# Mutating an antibody Fv against glutathione S-transferase

The target is a glutathione S-transferase from Petrosaviidae.

Target sequence: MADVMLLDFWASPFGQRCRIALAEKGVAYEYSEQNLEQKSELLLRSNPVHKKIPVLLHGGRPVCESLIILTYIDEAWPEMMPLLPRDPYARAQARFWANYIDNKVYTMEPRFIKTTEKRTKPCRFNVPQS

Starting Fv, with heavy (HC) and light (LC) chains each numbered sequentially: VH: QVQLQQPGAELVKPGASVKLSCKASGYGATEGLMHWVKQRPGRGLEWIGRILLNYGDTAYNEKFKSKATLTVDKPSSTAYMALSSLTSADSAVYYCARPQPLGYGGLDYWGQGTTLTVSS VL: QAVVTQESALTTSPGETVTLTCRSSTGAVTRANGANWVQEKPDHLFTGLIGGTSKRAPGVPARFSGSLIGDKAALTITGGQTEDEAIYFCALYHNKEKVFGGGTKLTVL

The two are predicted to dock like this:
């Protein structure tokens, strides 16, 4: 069954968001762990603009950016429990706060994330530091 | 509606190789997954592997990793399965199958199958 | 390594409801296994019935439904017809591989 594939990285919170959404919808998918230091041809061809994970491949067609992927999952599998409210105003508010978190925590902090990684343990591969 | 066309039969000698074809037509014929399945009389079905038609990405059943090679030629909308070092155990009917485009998964559409006979 | 097990044969009558099951040797079947059901009629005529555990393929009659029952995937034929006499295979996705069951021969008397 892998009509659905998720190109992902195990430690990514953006990828985790997609993994949780697929699980909540009961969608079977092929998980594809990506090496972010040596990006695969599959990743580069499916997300040529940003070359980043996560990427959802549905029927071979890529959907990029985790919040866009969440909206896609909600719309593609509508008969399962909704991920977002159906009321237009409530839906807009949910998307606003999700985007706010991304801009304030992850995007606004790319410099801090890079600096923190230099000052703390490298975490690219899940190996405990001792 | 997707249609999958396979040759009806192939006759080959032991030790040879063969390249089985599956020509797809219809909406989305060159997108999504194409699966390959082996059927021997009275032995049920075995999944060989799948190819992502868009990009050529493959995954195989461990049993078939050294036997089968999946490729796609997008201009002709044709998927191929090459089988190497043929023996009598490779005599079977081989099918291509795929989900409907942008569907919920499944093996919705099947080719008619190619009967491969490996005989001296 | 996963083994997928189905009943070898079942018998039903026109108008009756019959349930075919599909068990995995690795544990309970869940939606993550994306159960597929396919029908084989003579002469090697394969038709997809169910994908993603419960989604009917296009054109498949409503009497066919897919579900999870206990630890197994299930295909239920509600109000079976003589034309439903066939061999039914399930397939489960596990660890990047799809594994077929042995098939169930359904006889409709």
């Amino acid at each position: 069954m892998a009509d659905v594939m998720l190109l992902d990285f195990w430690a990514s919170p953006f990828g985790q968001r997609c993994r949780i959404a697929l699980a909540e919808k009961g969608v079977a998918y092929e998980y594809s762990e990506q090496n972010l230091e040596q990006k695969s041809e599959l990743l580069l061809r499916s997300n040529p603009v940003h070359k980043k994970i996560p990427v959802l491949l549905h029927g071979g067609r890529p959907v990029c950016e985790s919040l866009i992927i969440l909206t896609y999952i909600d719309e593609a599998w509508p008969e399962m429990m909704p991920l977002l409210p159906r009321d237009p105003y409530a839906r807009a508010q949910a998307r606003f706060w999700a985007n706010y978190i991304d801009n304030k925590v992850y995007t606004m902090e790319p410099r801090f994330i890079k600096t923190t990684e230099k000052r703390t343990k490298p975490c690219r591969f899940n190996v405990p530091q001792s | 509606q997707v249609q999958l066309q396979q040759p009806g039969a192939e006759l080959v000698k032991p030790g040879a190789s063969v390249k089985l074809s599956c020509k797809a037509s219809g909406y989305g014929a060159t997108e999504g997954l194409m699966h390959w399945v082996k059927q021997r009389p009275g032995r049920g079905l075995e999944w060989i592997g799948r190819i992502l038609l868009n990009y050529g990405d493959t995954a195989y059943n461990e049993k078939f990793k050294s036997k089968a090679t999946l490729t796609v030629d997008k201009p002709s909308s044709t998927a191929y399965m090459a089988l190497s070092s043929l023996t009598s155990a490779d005599s079977a009917v081989y099918y291509c199958a795929r989900p409907q485009p942008l569907g919920y998964g499944g093996l919705d559409y099947w080719g008619q199958g190619t009967t491969l006979t490996v005989s001296s | 390594q996963a083994v997928v097990t189905q009943e070898s044969a079942l018998t039903t009558s026109p108008g009756e409801t019959v349930t075919l099951t599909c068990r995995s040797s690795t544990g309970a079947v869940t939606r993550a296994n994306g159960a597929n059901w396919v029908q084989e009629k003579p002469d090697h005529l394969f038709t997809g019935l169910i994908g993603g555990t419960s989604k009917r393929a296009p054109g498949v009659p409503a009497r066919f439904s897919g579900s999870l029952i206990g630890d197994k995937a299930a295909l239920t034929i509600t109000g079976g017809q003589t034309e439903d006499e066939a061999i039914y295979f399930c397939a489960l996705y596990h660890n990047k591989e799809k594994v077929f069951g042995g098939g169930t021969k359904l006889t409709v008397l």

All structures and binding effects described here are predictions, and none has been measured.

## HC Leu52 to His and LC Gly34 to Ala

The first candidate pairs HC Leu52 to His with LC Gly34 to Ala and is far less likely to bind than the starting design, by the model. Originally, HC Leu52 grazes the target's Met5, Leu42, Leu57 and Gly60, while LC Gly34 skims its Met1 and Ala28. The candidate cannot be placed reliably, so its contacts are unknown. Histidine may be too polar for that greasy patch, or alanine may lack room. The starting design remains the current lead.

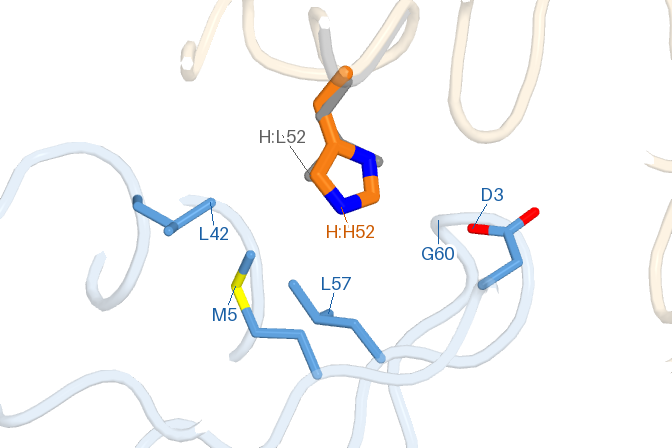
HC Leu52 to His, with the old side chain gray, the new one orange, and target residues including Met5, Leu42 and Leu57 blue. In every panel, a dashed line is a polar contact in that particular model; some don't hold up in repeat predictions, and the text doesn't count them.

## HC Arg50 to Glu and HC Leu52 to Trp

Together, HC Arg50 to Glu and HC Leu52 to Trp are predicted to destabilize the complex severely, and both are dropped. In the current lead, HC Arg50 forms a salt bridge with target Glu30. No dependable arrangement emerges for the candidate, but glutamate would presumably turn that attraction into repulsion. Tryptophan could also crowd the space that leucine occupies.

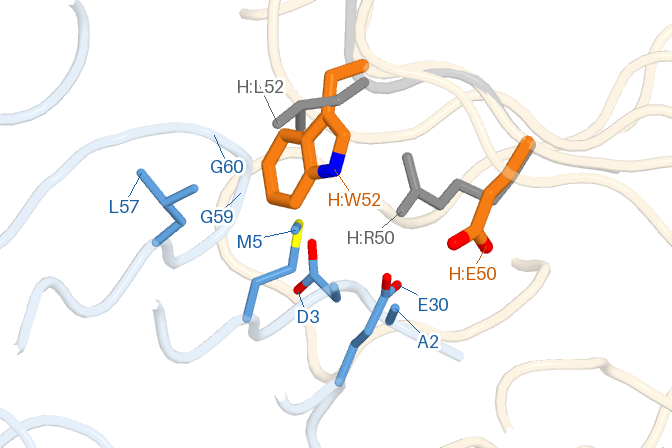
HC Arg50 to Glu and HC Leu52 to Trp, overlaid on the earlier pose near target Met5, Glu30 and Leu57.

## HC Tyr55 to Glu

With HC Tyr55 to Glu, the antibody is less likely to bind, by the model. Tyrosine rests against Leu42, Arg45 and Ser46 on a target helix. Glutamate still reaches Leu42 and gains a salt bridge with Arg45, but leaves Ser46. Elsewhere, HC Leu33 picks up target Met1, and HC Tyr27 loses its hydrogen bond to target Arg61. The charge pair apparently cannot replace a broad aromatic surface, so tyrosine stays.

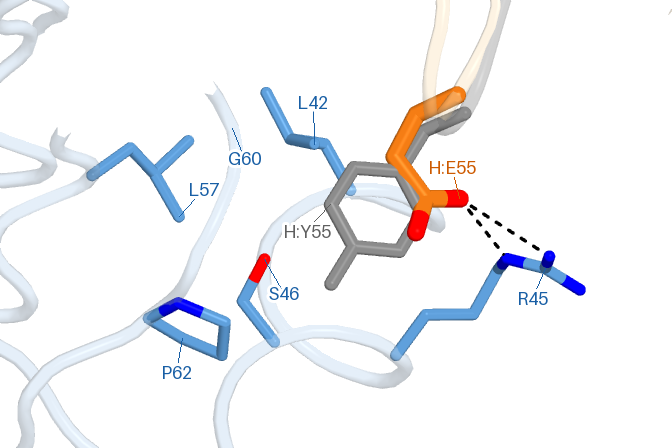
HC Tyr55 to Glu beside target Leu42, Arg45 and Ser46.

## HC Tyr55 to Gln and LC Ala32 to Arg

Combining HC Tyr55 to Gln with LC Ala32 to Arg is predicted to destabilize the complex greatly. Its geometry is too uncertain to show new contacts. Removing the ring from the target helix may again be costly, but LC Ala32, which lightly brushes target Ala28, also becomes much larger and charged. The effects cannot be separated, and neither mutation is kept.

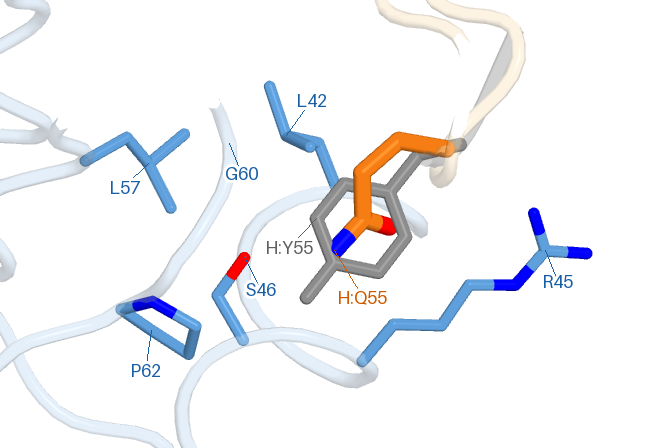
HC Tyr55 to Gln with target Leu42, Arg45, Ser46 and Leu57.

## LC Lys98 to Arg

Changing LC Lys98 to Arg leaves the antibody about as likely to bind, by the model. Lysine only just reaches target Met1, whereas arginine settles against it while keeping the positive charge. Closer contact alone brings no clear advantage here, and the current lead keeps lysine.

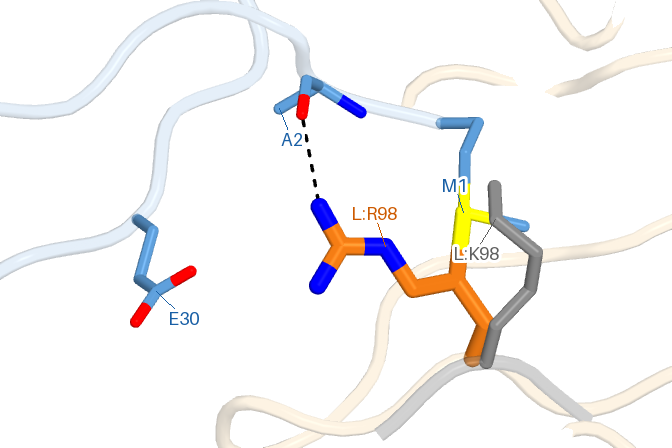
LC Lys98 to Arg near target Met1, Ala2 and Glu30.

## HC Leu33 to Phe

HC Leu33 to Phe, in CDR-H1, is predicted to stabilize the complex. Leucine leans on target Asp3. Phenylalanine spreads across the target's Ala2, Asp3 and Met5, and its backbone hydrogen bonds to Asp3. The wider, flat side chain probably covers this largely nonpolar N-terminal stretch more fully. This candidate becomes the current lead.

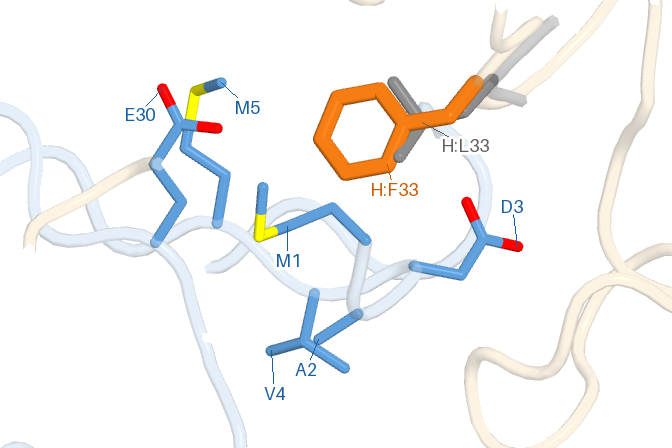
HC Leu33 to Phe alongside target Ala2, Asp3 and Met5.

## HC Arg50 to Ile and HC Leu102 to Tyr

By the model, a candidate carrying HC Arg50 to Ile and HC Leu102 to Tyr is much less likely to bind, and it is set aside. Isoleucine cannot keep the salt bridge to target Glu30, and tyrosine may not fit where HC Leu102 meets target His58 and Arg61. With no trustworthy pose, both explanations are guesses. Both candidates that replace HC Arg50 fare very poorly, although each has a second mutation.

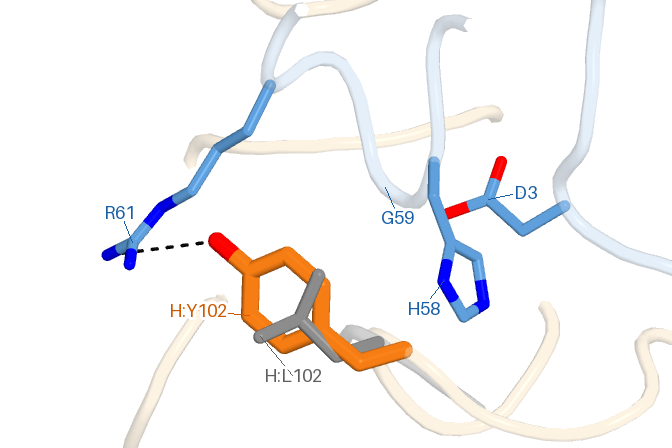
HC Leu102 to Tyr near target Asp3, His58 and Arg61.

## LC Ala32 to Trp and LC Tyr93 to Lys

The pair LC Ala32 to Trp and LC Tyr93 to Lys is predicted to destabilize the complex. Tryptophan reaches target Ala23, whereas alanine skims target Gly26 and Ala28. LC Tyr93 lies across the target's Met1, Tyr29 and Glu30; lysine retains Met1 and hydrogen bonds to the Tyr29 backbone, but gives up Glu30. LC Arg31 also loses contact with target Met80. The lost packing may outweigh the gains, and the current lead stands.

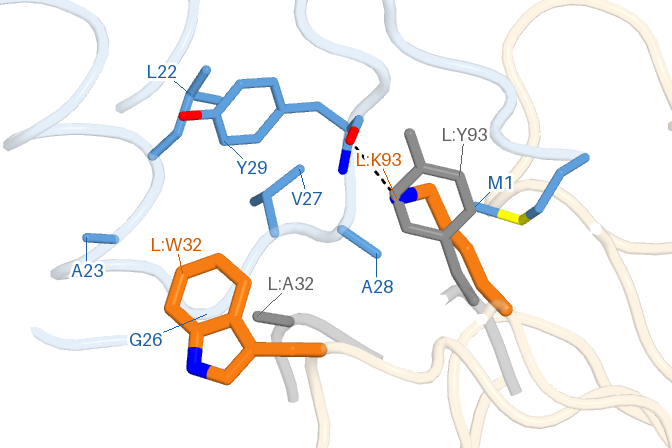
LC Ala32 to Trp and LC Tyr93 to Lys with target Met1, Ala23, Gly26 and Tyr29.

## HC Phe33 to Asn and HC Tyr55 to Arg

Introducing HC Phe33 to Asn with HC Tyr55 to Arg makes the antibody far less likely to bind, by the model. These mutations remove the rings covering the target's N-terminal stretch and its Leu42 helix, and the new arginine could be repelled by target Arg45. The candidate finds no convincing position from which to check these ideas. Both aromatic residues are retained.

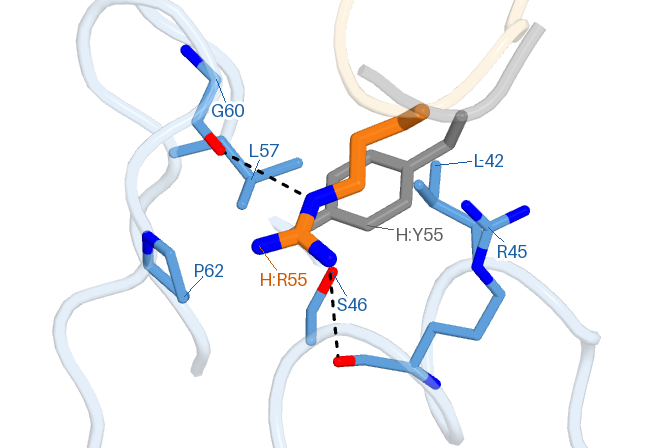
HC Tyr55 to Arg beside target Leu42, Arg45 and Ser46.

## HC Pro101 to Leu

In CDR-H3, HC Pro101 to Leu yields a candidate that is more likely to bind, by the model. Proline has no consistent contact with the target, while leucine nestles against target Gly59. HC Tyr55 also gains a hydrogen bond to the backbone of target Gly60. Glycines leave a loop's backbone accessible, which may suit leucine's reach, and removing proline may let the antibody loop adjust. The mutation joins HC Phe33 in the current lead.

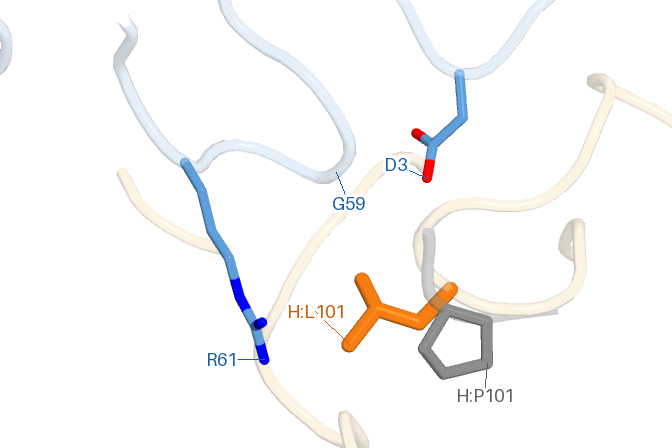
HC Pro101 to Leu with target Asp3, Gly59 and Arg61.

## HC Gly32 to Tyr

The mutation HC Gly32 to Tyr is predicted to destabilize the complex sharply. HC Gly32 sits close enough to target Gly59 for their backbones to hydrogen bond. The candidate's placement is unresolved, but a bulky ring plausibly blocks that approach or distorts the antibody loop. Glycine stays.

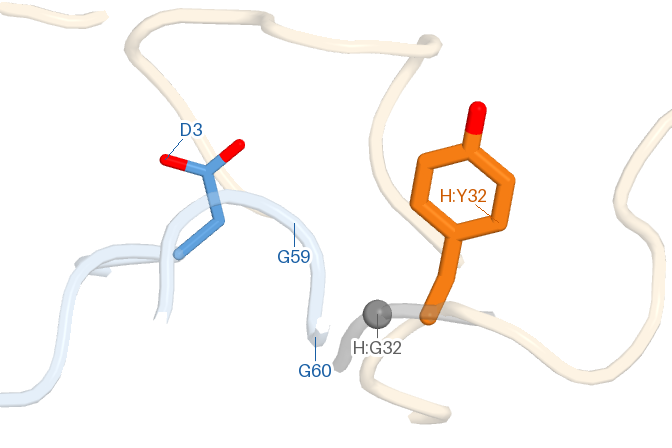
HC Gly32 to Tyr near target Asp3, Gly59 and Gly60.

## HC Tyr104 to Arg and LC Lys98 to Tyr

HC Tyr104 to Arg, made alongside LC Lys98 to Tyr, is predicted to stabilize the complex. HC Tyr104 contacts target Trp77 and hydrogen bonds to target Glu79. Arginine keeps the Trp77 contact, forms a salt bridge with Glu79 and hydrogen bonds to the backbone of target Ala76, although LC Lys55 loses its own bridge to Glu79.

LC Tyr98 preserves the contact that lysine now has with target Met1 and adds a hydrogen bond to the backbone of target Ala2. The backbones of HC Gly105 and target Met1 also pair up. Both new side chains combine packing with polar bonding, so either could account for the gain. Both enter the current lead.

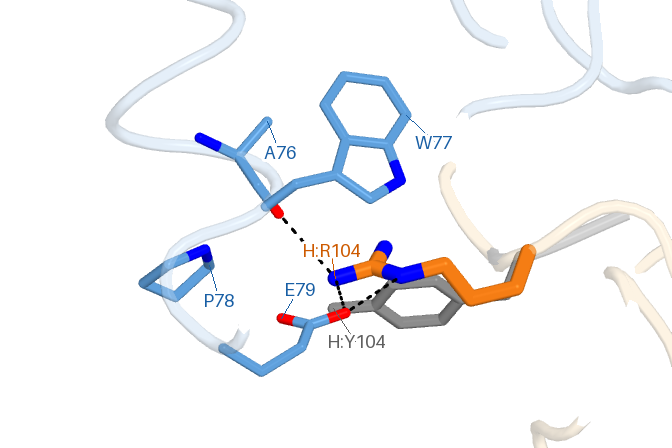
HC Tyr104 to Arg beside target Ala76, Trp77 and Glu79.

## HC Gly105 to Val

After HC Gly105 to Val, the antibody is less likely to bind, by the model. The backbone hydrogen bond to target Met1 disappears, and valine makes no lasting contact in its place. HC Phe33 loses target Ala2, though LC Lys55 regains its salt bridge with target Glu79. A branched side chain probably disfavors the loop shape that glycine allows, and the mutation is discarded.

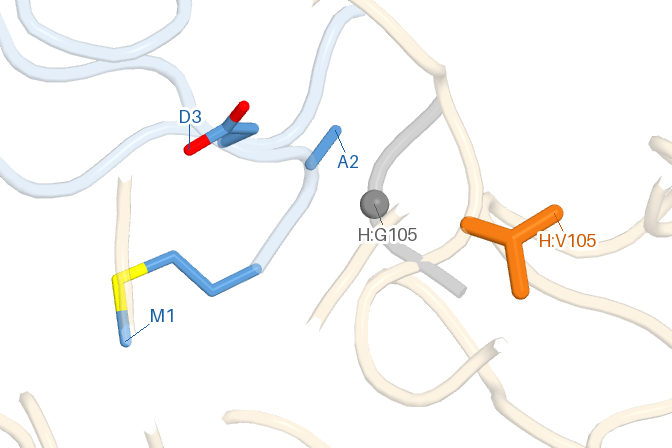
HC Gly105 to Val near target Met1, Ala2 and Asp3.

## HC His35 to Ile

HC His35 to Ile is predicted to leave the stability of the complex essentially unchanged. Histidine and isoleucine both press against target Met1, which suggests that filling this space matters more than histidine's polarity. The current lead keeps histidine.

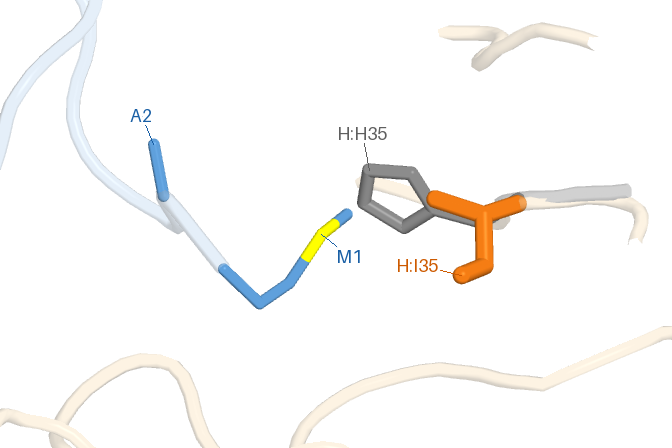
HC His35 to Ile with target Met1 and Ala2.

## HC Glu31 to Ile and LC Tyr98 to Lys

A candidate with HC Glu31 to Ile and LC Tyr98 to Lys is less likely to bind, by the model, and is not adopted. Isoleucine touches target Arg61 without glutamate's salt bridge. Lysine holds target Met1 but loses the hydrogen bond to target Ala2.

Hydrogen bonds from HC Gly32, Tyr55 and Leu102 to target Gly59, Gly60 and Asp3, respectively, also vanish, and HC Lys74 approaches the similarly charged target Arg45. New contacts of HC Gly103 with target His58 and LC Tyr93 with target Tyr29 apparently do not compensate. Either mutation could be responsible.

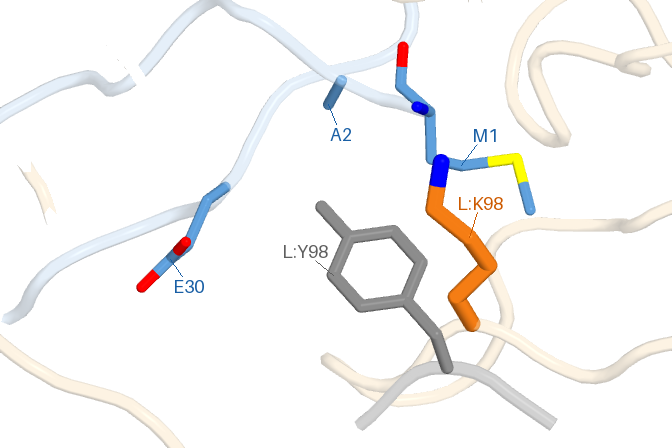
LC Tyr98 to Lys near target Met1, Ala2 and Glu30.

## LC Tyr93 to Phe

By the model, LC Tyr93 to Phe makes binding neither noticeably more nor less likely. Phenylalanine maintains the contact with target Glu30 and adds target Tyr29, while LC Tyr98 settles against target Ala2. The hydroxyl at LC position 93 therefore seems dispensable, but the current lead is unchanged.

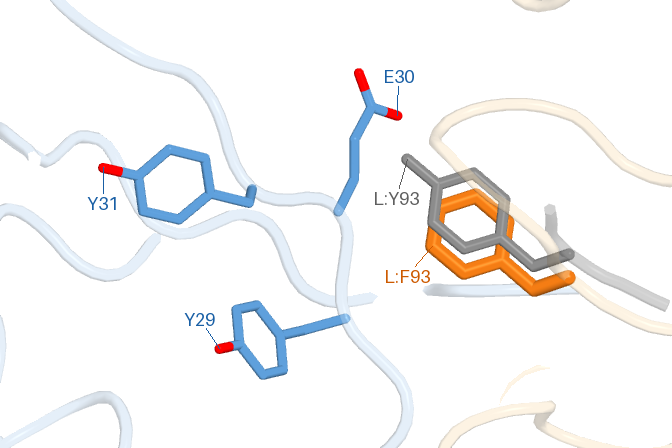
LC Tyr93 to Phe beside target Tyr29, Glu30 and Tyr31.

## HC Glu31 to Trp

On its own, HC Glu31 to Trp is predicted to destabilize the complex. Tryptophan lies against target Arg61 but cannot form a salt bridge. HC Leu102 loses that arginine and HC Tyr55 loses its hydrogen bond to target Gly60, while the HC Gly103 backbone gains one to target His58. As with isoleucine, packing seems a poor substitute for opposite charge, and glutamate stays.

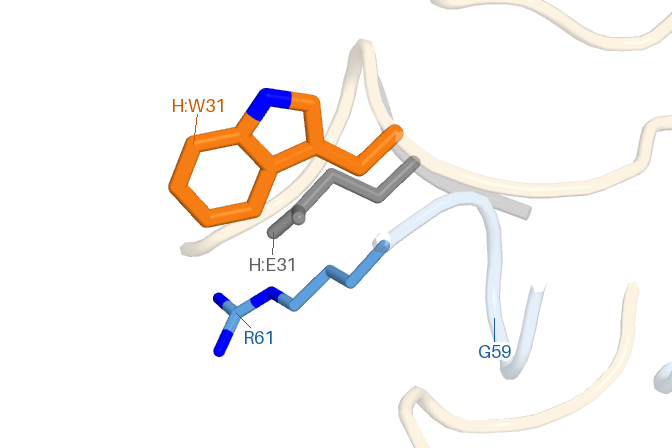
HC Glu31 to Trp with target Gly59 and Arg61.

## The resulting design

The best design carries HC Leu33 to Phe, HC Pro101 to Leu, HC Tyr104 to Arg and LC Lys98 to Tyr. By the model, it is far more likely to bind than the starting Fv, and its interface is predicted with confidence.

Final sequence: VH: QVQLQQPGAELVKPGASVKLSCKASGYGATEGFMHWVKQRPGRGLEWIGRILLNYGDTAYNEKFKSKATLTVDKPSSTAYMALSSLTSADSAVYYCARPQLLGRGGLDYWGQGTTLTVSS VL: QAVVTQESALTTSPGETVTLTCRSSTGAVTRANGANWVQEKPDHLFTGLIGGTSKRAPGVPARFSGSLIGDKAALTITGGQTEDEAIYFCALYHNKEYVFGGGTKLTVL

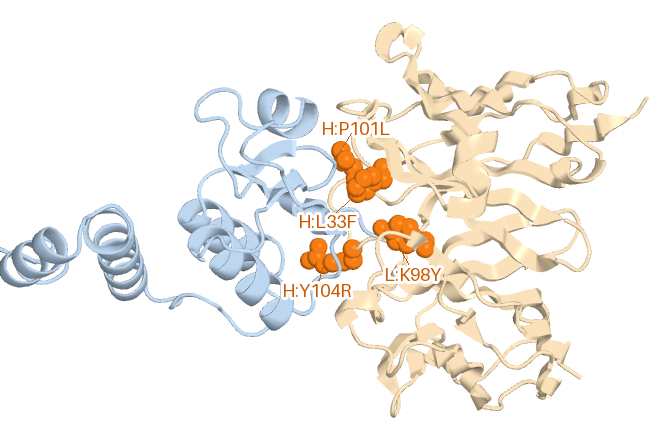
The whole final complex, with the target pale blue, the antibody pale orange and the side chains that differ from the start as orange spheres.

## What this target wants from a binder

The predictions favor aromatic rings at HC position 33, over the target's Ala2, Asp3 and Met5, and at HC position 55, against its Leu42 helix. Leucine at HC position 101 suits target Gly59. Around target Met1, HC position 35 accepts histidine or isoleucine, and nearby LC position 93 accepts tyrosine or phenylalanine.

They also favor matched charges: HC Glu31 opposite target Arg61, and probably HC Arg50 opposite target Glu30. HC Arg104, facing target Glu79, and LC Tyr98, bonding to the target's Ala2 backbone, are supported as a pair.

Finally, the predictions favor glycine at HC positions 32 and 105, where the antibody's backbone meets the target's. They argue against adding bulk there, replacing the rings with polar side chains, or trading the salt bridge to target Arg61 for packing. HC Leu52 and Leu102 may also be best left alone, though they are changed only alongside other mutations.